Q: The target is a bacterial YchJ-like middle NTF2-like domain-containing protein. What chemical problem does its surface pose for a minibinder?

A: The site mixes arginines, histidines and acidic side chains with exposed backbone and nonpolar patches, so a binder has to reconcile charge, hydrogen bonding and shape. All structures and outcomes here are computed, and none has been checked by experiment.

Q: Here is the target: MSDCPCGSTRAFSECCEPIINGDVKADRAEALIRARYTAHTTGAMDFILATHHPSTRSDIDETATARWARESQWLGLEILSVEGGEATDTSARIEFIARYRDAARRRHTHHERGVFEKYHGQWYFRDAEVPDVNQFRRNAPKQGRNEVCACGSGKKYKKCCSTA

And the starting binder: QRLKGYRVEVRVSSGQEDEEIDEDVRPKEVFITFNLPIPEDERKKYKKLVREHFGLPPGQVISATRLKDGRVRMRLFASGNLAREIRVQ

Backbone model:
């Protein structure tokens, strides 16, 4: 029984698999982004398409997305911050990084701020926004808890600063 | 540089600071400026063209702003690997 690819440390069969299979609906936006990431790692394109918000679903390039998911070696998901998205909310913004290795074996980071919306009682991924890194928030990556830094150089110059 | 017959200017940020960061995955800010205006209702089309031309992931997030002279500048973050490919095309 292996851990879920989404990084939750729960078993796949108890984390994203039931959501991807349609047995359980994501009850919060974070569960949805974890399931959508995991669906990329398993090639579950029907789930990815079905959970894209109807108002923006025509924007998705299904063939290209399936190819990207299939040709990439997925290395992990990191959730940096979550705004809203609880069971009683109707919208959410989640900043995350998905790491992968492409078909040429080069490593990449995919960093975005996902916009999620509840529609008819179900969470959907609607859109994405470019993260704002111009603020030089010394703790920006550390909002995900990484390090305070207190602008503290201790963490700041190690891993923390470098990812921004 | 040209993208589907359009001239574009590409700028890539070189903001690495920490030698422990793998340059290949370090996020780079990329600006792609078209040499003519792009109508607001066609921005999605041109974002798709940018993704296709530079081999970016289909979900690559791109924001577009109109400069004072009417040109449109697209902004995105890409890993150093992708940013190098964008610069050489």
């Amino acid at each position: 029984m292996s851990d879920c690819p989404c990084g939750s440390t729960r078993a796949f069969s108890e984390c994203c698999e039931p959501i991807i299979n349609g047995d359980v609906k994501a009850d919060r936006a974070e569960a949805l982004i974890r399931a959508r990431y995991t669906a990329h790692t398993t090639g579950a394109m029907d789930f990815i398409l079905a959970t894209h918000h109807p108002s923006t679903r025509s924007d998705i390039d299904e063939t290209a997305t399936a190819r990207w998911a299939r040709e990439s070696q997925w290395l992990g998901l990191e959730i940096l911050s979550v705004e809203g998205g609880e069971a009683t909310d109707t919208s959410a913004r989640i900043e995350f990084i998905a790491r992968y290795r492409d078909a040429a074996r080069r490593r990449h980071t995919h960093h975005e701020r996902g916009v999620f919306e509840k529609y008819h009682g179900q969470w959907y991924f609607r859109d994405a926004e470019v993260p704002d890194v111009n603020q030089f928030r010394r703790n920006a990556p550390k909002q995900g808890r990484n390090e305070v830094c207190a602008c503290g150089s201790g963490k700041k110059y190690k891993k923390c600063c470098s990812t921004a | 540089q040209r993208l589907k017959g359009y001239r574009v200017e590409v700028r890539v940020s070189s903001g690495q600071e920490d030698e422990e960061i793998d340059e290949d995955v370090r996020p780079k800010e990329v600006f792609i400026t078209f040499n003519l205006p792009i109508p607001e209702d066609e921005r999605k089309k041109y974002k798709k063209l940018v993704r296709e031309h530079f081999g970016l992931p289909p979900g690559q997030v791109i924001s577009a702003t109109r400069l004072k002279d009417g040109r449109v500048r697209m902004r995105l973050f890409a890993s150093g690997n992708l940013a190098r490919e964008i610069r050489v095309q």

Each trial is compared with the working design, the best so far. What does D24H do?

A: Binder D24, in a loop, grazes target R107. The swap ranks lower, and the binder has no reliable placement. Losing a negative charge near that arginine may be the cost.

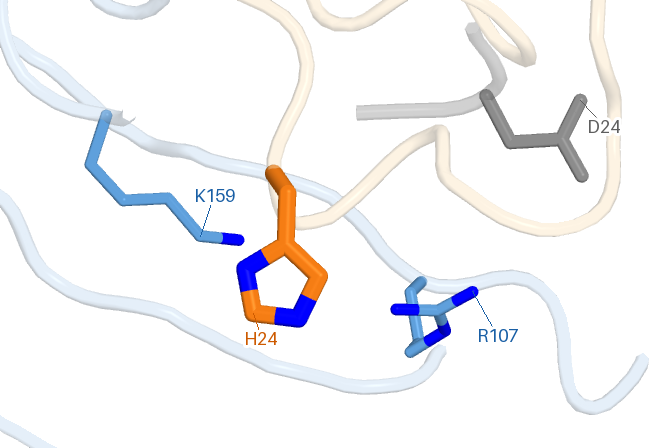
D24H overlaid on the earlier design near target R107 and K159, with the old side chain gray, the new one orange and target residues blue. These views use one predicted model apiece and draw its polar contacts as dashes; the text goes by what most predictions agree on, which may be fewer bonds.

Q: And V25E, next door?

A: V25 rests against target R107 and H108 and makes a backbone hydrogen bond to T109. The swap is predicted to be neutral. The binder shifts and E25 finds no lasting partner, so the contacts don't explain the unchanged rank. V25 stays.

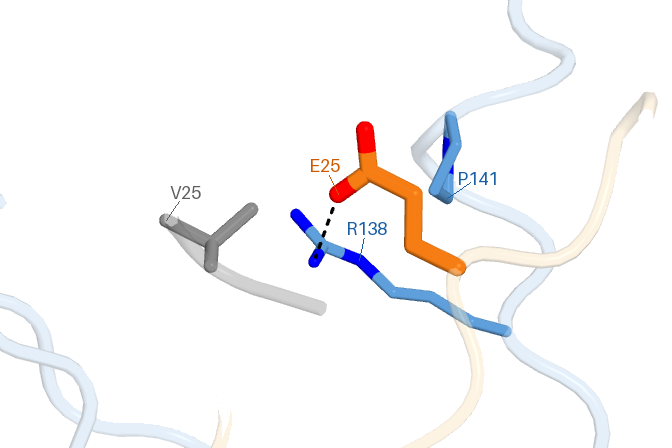
V25E, shown with target R138 and P141.

Q: What about I21L?

A: This loop isoleucine has no stable contact with the target. The variant ranks about the same and is not kept. Leucine is equally unengaged. As the binder shifts, its R75 gains packing against target V130 while its N81 loses packing against target R106, perhaps an even trade.

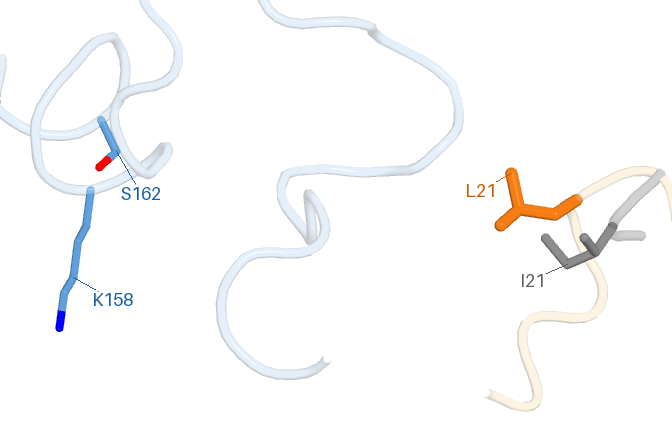
I21L with target K158 and S162.

Q: What happens with V25E/P27L?

A: V25 lies along target R107 to T109, while P27, in the binder's second strand, has no regular partner. The predicted effect is strongly negative, with no dependable binding arrangement. Since V25E alone is neutral, the leucine or the combination is probably responsible.

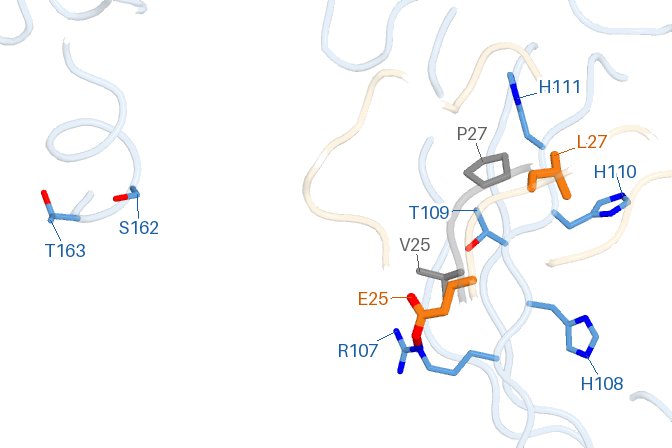
V25E/P27L with the target stretch from R107 to H111.

Q: How does F77L fare?

A: F77, in the fourth strand, sits against target V130 and V133. The swap is computed to be favorable and enters the working design. Leucine keeps both contacts and adds target H111 and P131. Binder R75 also meets target V130 and hydrogen-bonds to the P131 backbone. A smaller hydrophobic side chain may let this strand settle closer.

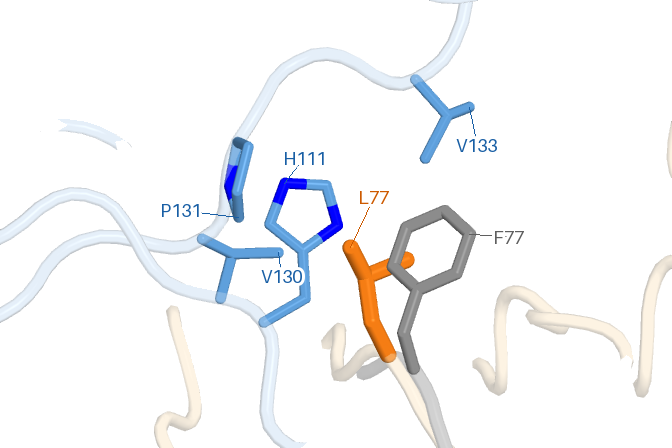
F77L among target H111, V130, P131 and V133.

Q: What does Q16Y do?

A: Q16 is a loop residue without a persistent target contact. Tyrosine is predicted to be highly deleterious. No reliable complex emerges, and the contacts offer no explanation.

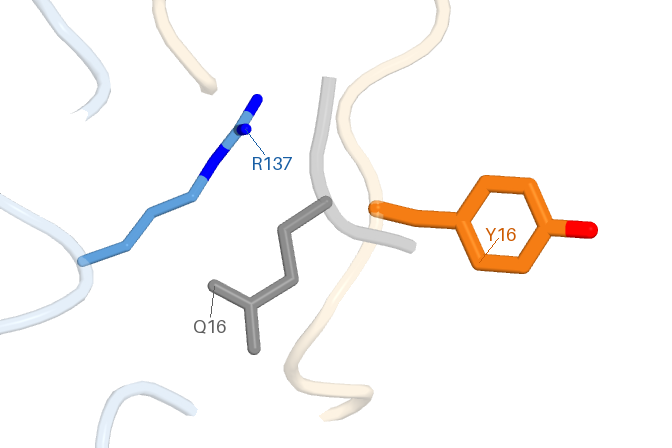
Q16Y overlaid on the earlier design, with target R137.

Q: And D22Q/E85T?

A: Both acids form salt bridges, loop D22 with target R107 and second-helix E85 with target R106. The pair ranks far lower. The binder sits differently, and neither replacement holds a contact. Losing charge pairing with the adjacent arginines is a likely cause, though the two swaps cannot be separated.

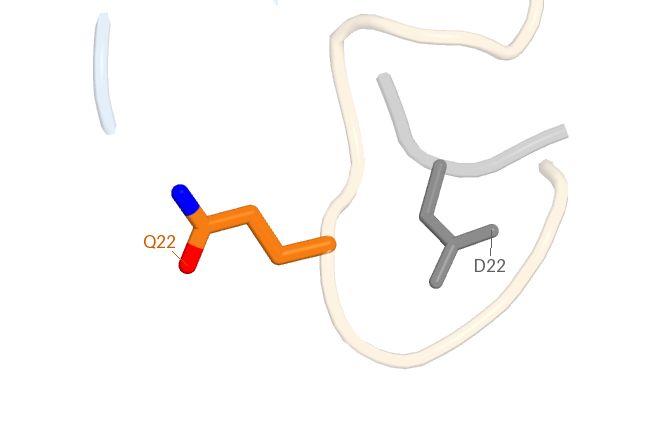
D22Q, with no target residue near enough to draw.

Q: What about D24L?

A: D24 still brushes target R107. Leucine is computed to be very unfavorable. It lies against target I97 and H111, but with the binder in another orientation. Histidine also ranks lower here, which suggests that aspartate matters more than its light contact implies.

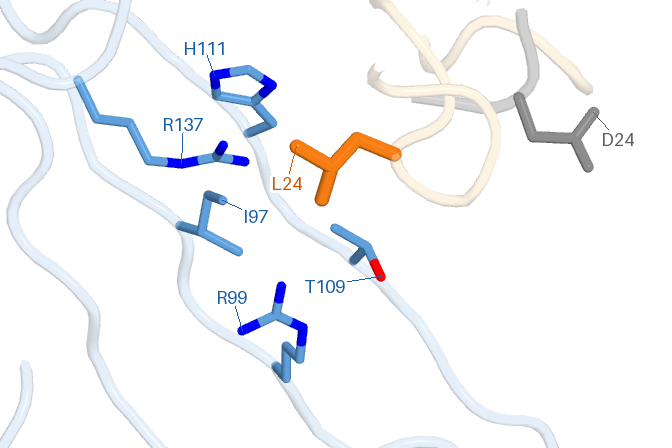
D24L with target I97, R99, T109, H111 and R137.

Q: How does I21E/L82R compare?

A: In the working design, I21 just reaches target K159, and second-helix L82 skims target H108. The predicted effect is sharply negative. The binder docks differently, with neither new side chain engaged. Two nonpolar residues become charged without finding steady target partners, which may be costly, but neither swap is isolated.

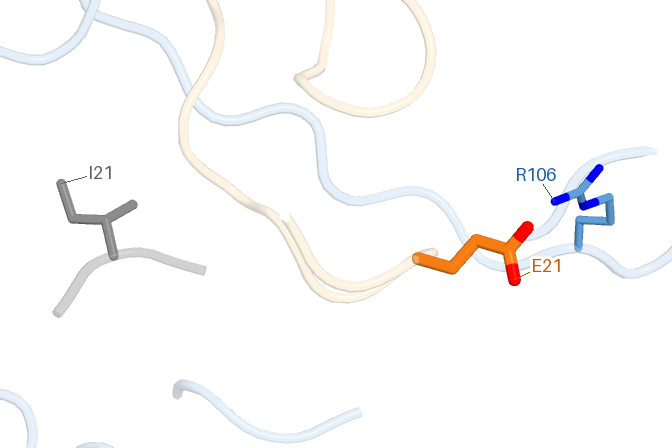
I21E, shown with target R106.

Q: And E20L?

A: Loop residue E20 leans on target K159. This variant ranks much lower. The binding arrangement changes, and leucine makes no lasting contact. An acid plausibly suits the neighborhood of a lysine better than a hydrocarbon does.

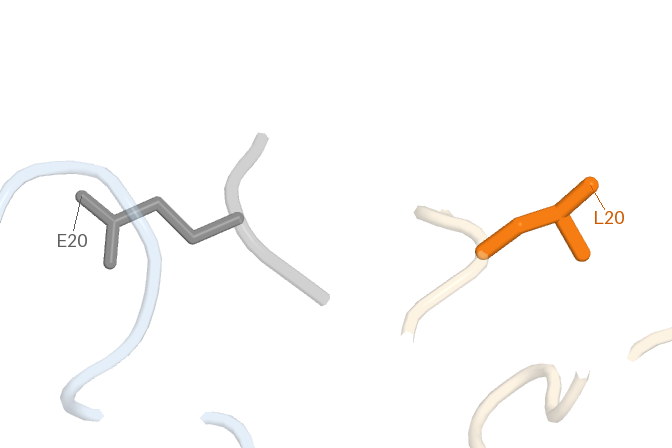
E20L, with no target residue within drawing range.

Q: What comes of I62F/S79Q?

A: Loop I62 grazes target V130, while S79, in the fourth strand, touches and hydrogen-bonds to target H108. Together the swaps are predicted to be strongly deleterious. F62 remains peripheral, and Q79 bonds to target T109 instead. The binder shifts, and its D22, V25 and N81 lose their contacts with target R107. Added bulk may push it out of register, though either swap could be responsible.

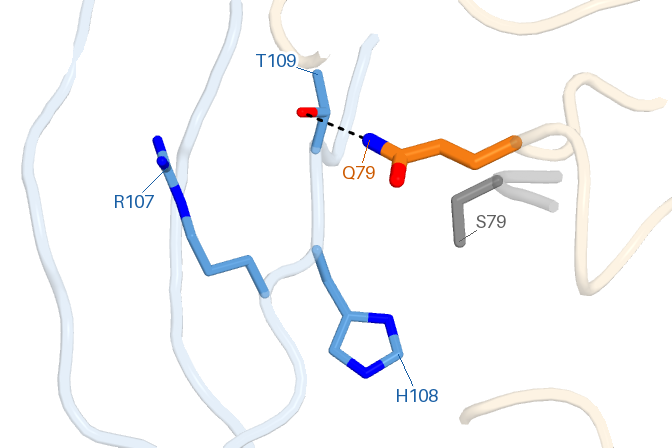
S79Q beside target R107, H108 and T109.

Q: What does V61M do?

A: V61, in a loop, nestles against target E112, A128, E129 and V130. Methionine is computed to be highly unfavorable. The binder moves, leaving M61 only glancing contacts with target T56, D127 and A128. The longer side chain probably does not fit the original space.

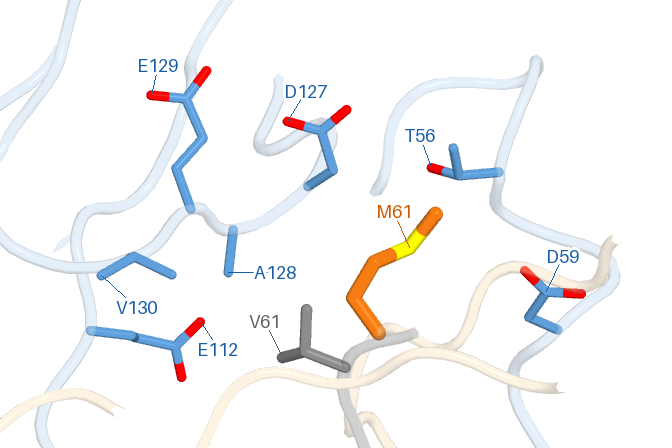
V61M with target T56, E112 and D127 to V130.

Q: And P27V?

A: P27 has no steady hold on the target. The predicted effect is positive, so the working design takes the swap. V27 rests on target T109, and binder S13 gains contact with target V133. Valine's branched side chain suits a strand better than proline's ring, which may help alongside the new packing.

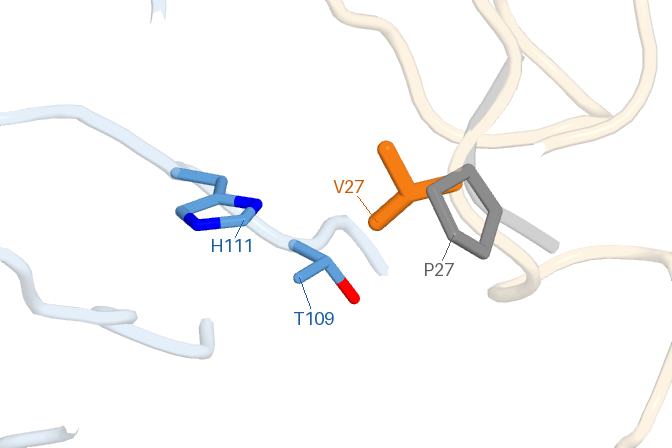
P27V near target T109 and H111.

Q: What about E29I, in the same strand?

A: E29 lies against target V133. Isoleucine ranks far lower. That contact disappears, binder S13 also leaves V133, and binder R75 loses its hydrogen bond to target P131. Binder E52 meanwhile approaches the like-charged target D61. Glutamate may help position this edge of the interface in a way that extra hydrophobicity cannot replace.

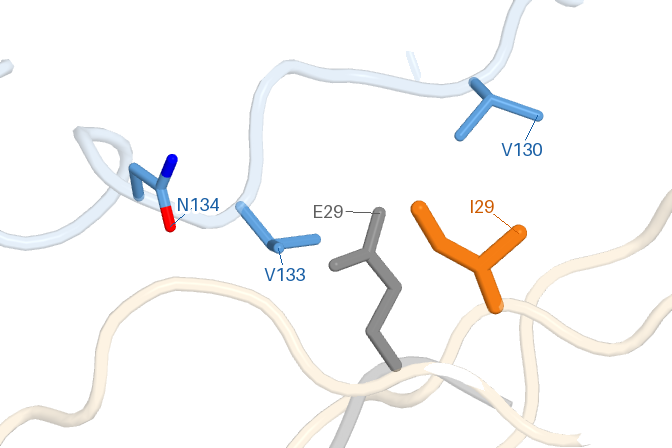
E29I with target V130, V133 and N134.

Q: How does S14E/V61A fare?

A: Loop S14 hydrogen-bonds to target N134, and V61 sits against target E112 and A128 to V130. The pair is predicted to be beneficial, and both swaps carry forward. E14 only brushes target N134 and R137. A61 keeps valine's contacts and adds a backbone hydrogen bond to target E112. Binder P57 and S79 gain packing against target H110 and T109 respectively, although binder E52 comes near target D61. Alanine may allow a closer approach, but neither swap is tested alone.

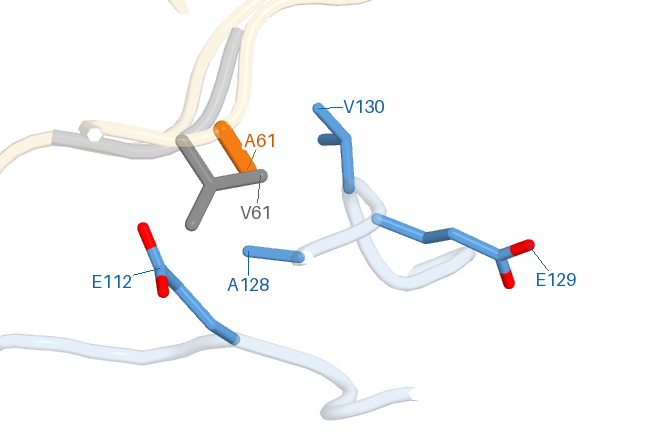
V61A among target E112, A128, E129 and V130.

Q: And S13L?

A: S13, in a loop, now touches target V133 only lightly. The predicted effect is negligible, so serine stays. Leucine does lie more fully against V133, apparently without enough gain to matter.

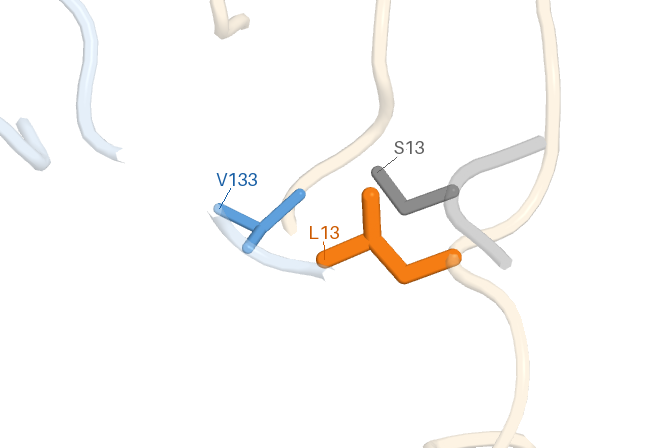
S13L beside target V133.

Q: What happens with V25L?

A: V25 contacts target R107 and keeps its backbone hydrogen bond to T109. Leucine is computed to be unfavorable. It retains both and adds target H108, while the binder shifts and its Q60 hydrogen-bonds to target H110. These gains don't explain the result, especially as glutamate, which loses the contacts in the starting design, is neutral there.

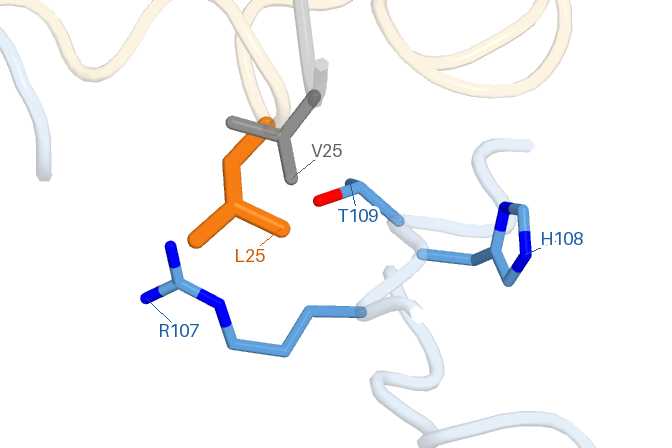
V25L along target R107, H108 and T109.

Q: What about V27L/A61V?

A: V27 rests on target T109, and A61 bonds to target E112 through the backbone while touching A128 to V130. The combination ranks much lower. The binder takes a different position, with L27 on target H111 and E112, and V61 on target T56 and D127. Crowding is plausible. Earlier working designs tolerate V61, and both trials containing L27 fall steeply, which casts suspicion on leucine without isolating it.

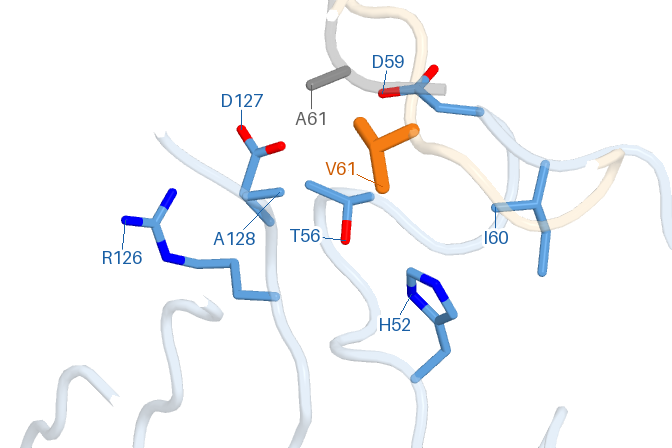
A61V with target residues including T56, D127 and A128.

Q: Which design is best overall?

A: The one carrying S14E/P27V/V61A/F77L. It ranks far higher than the start, and its interface is predicted with confidence.

Its sequence is: QRLKGYRVEVRVSEGQEDEEIDEDVRVKEVFITFNLPIPEDERKKYKKLVREHFGLPPGQAISATRLKDGRVRMRLLASGNLAREIRVQ

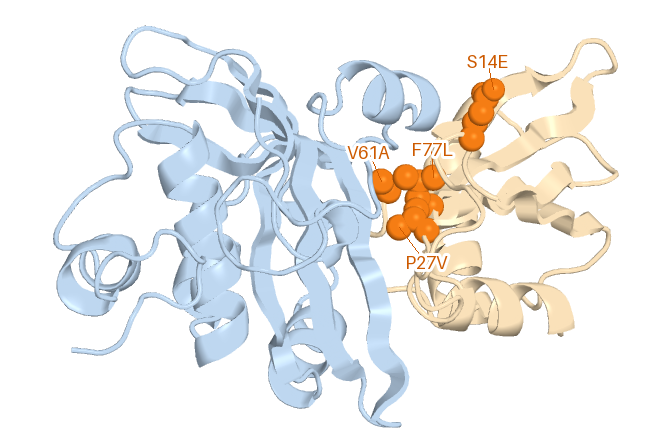
The whole final complex, with the target pale blue, the binder pale orange and side chains that differ from the start as orange spheres.

Q: So what does this target want from a binder?

A: The predictions favor modestly sized nonpolar side chains: leucine at binder 77 against target H111, V130, P131 and V133, valine at 27 against target T109, and alanine at 61, adopted together with E14, beside target E112. Binder P57 and P58, never varied, cover target W68.

Around these, they favor complementary polar groups. Binder acids E19, D22 and E85 pair with target R145, R107 and R106 respectively, and binder K44 and K48 with target D59 and D61. Binder V25, S79 and N81 hydrogen-bond along the target strand from R107 to T109, and binder R75 bonds to the backbone of target P131.

They disfavor replacing the binder's acids at 20, 24 and 29, or at 22 and 85 together. They also weigh against tyrosine at 16, leucine at 25, methionine at 61, the pairs I62F/S79Q and I21E/L82R, and the combinations containing L27. A close fit that preserves the polar contacts is expected to serve binding better than added bulk.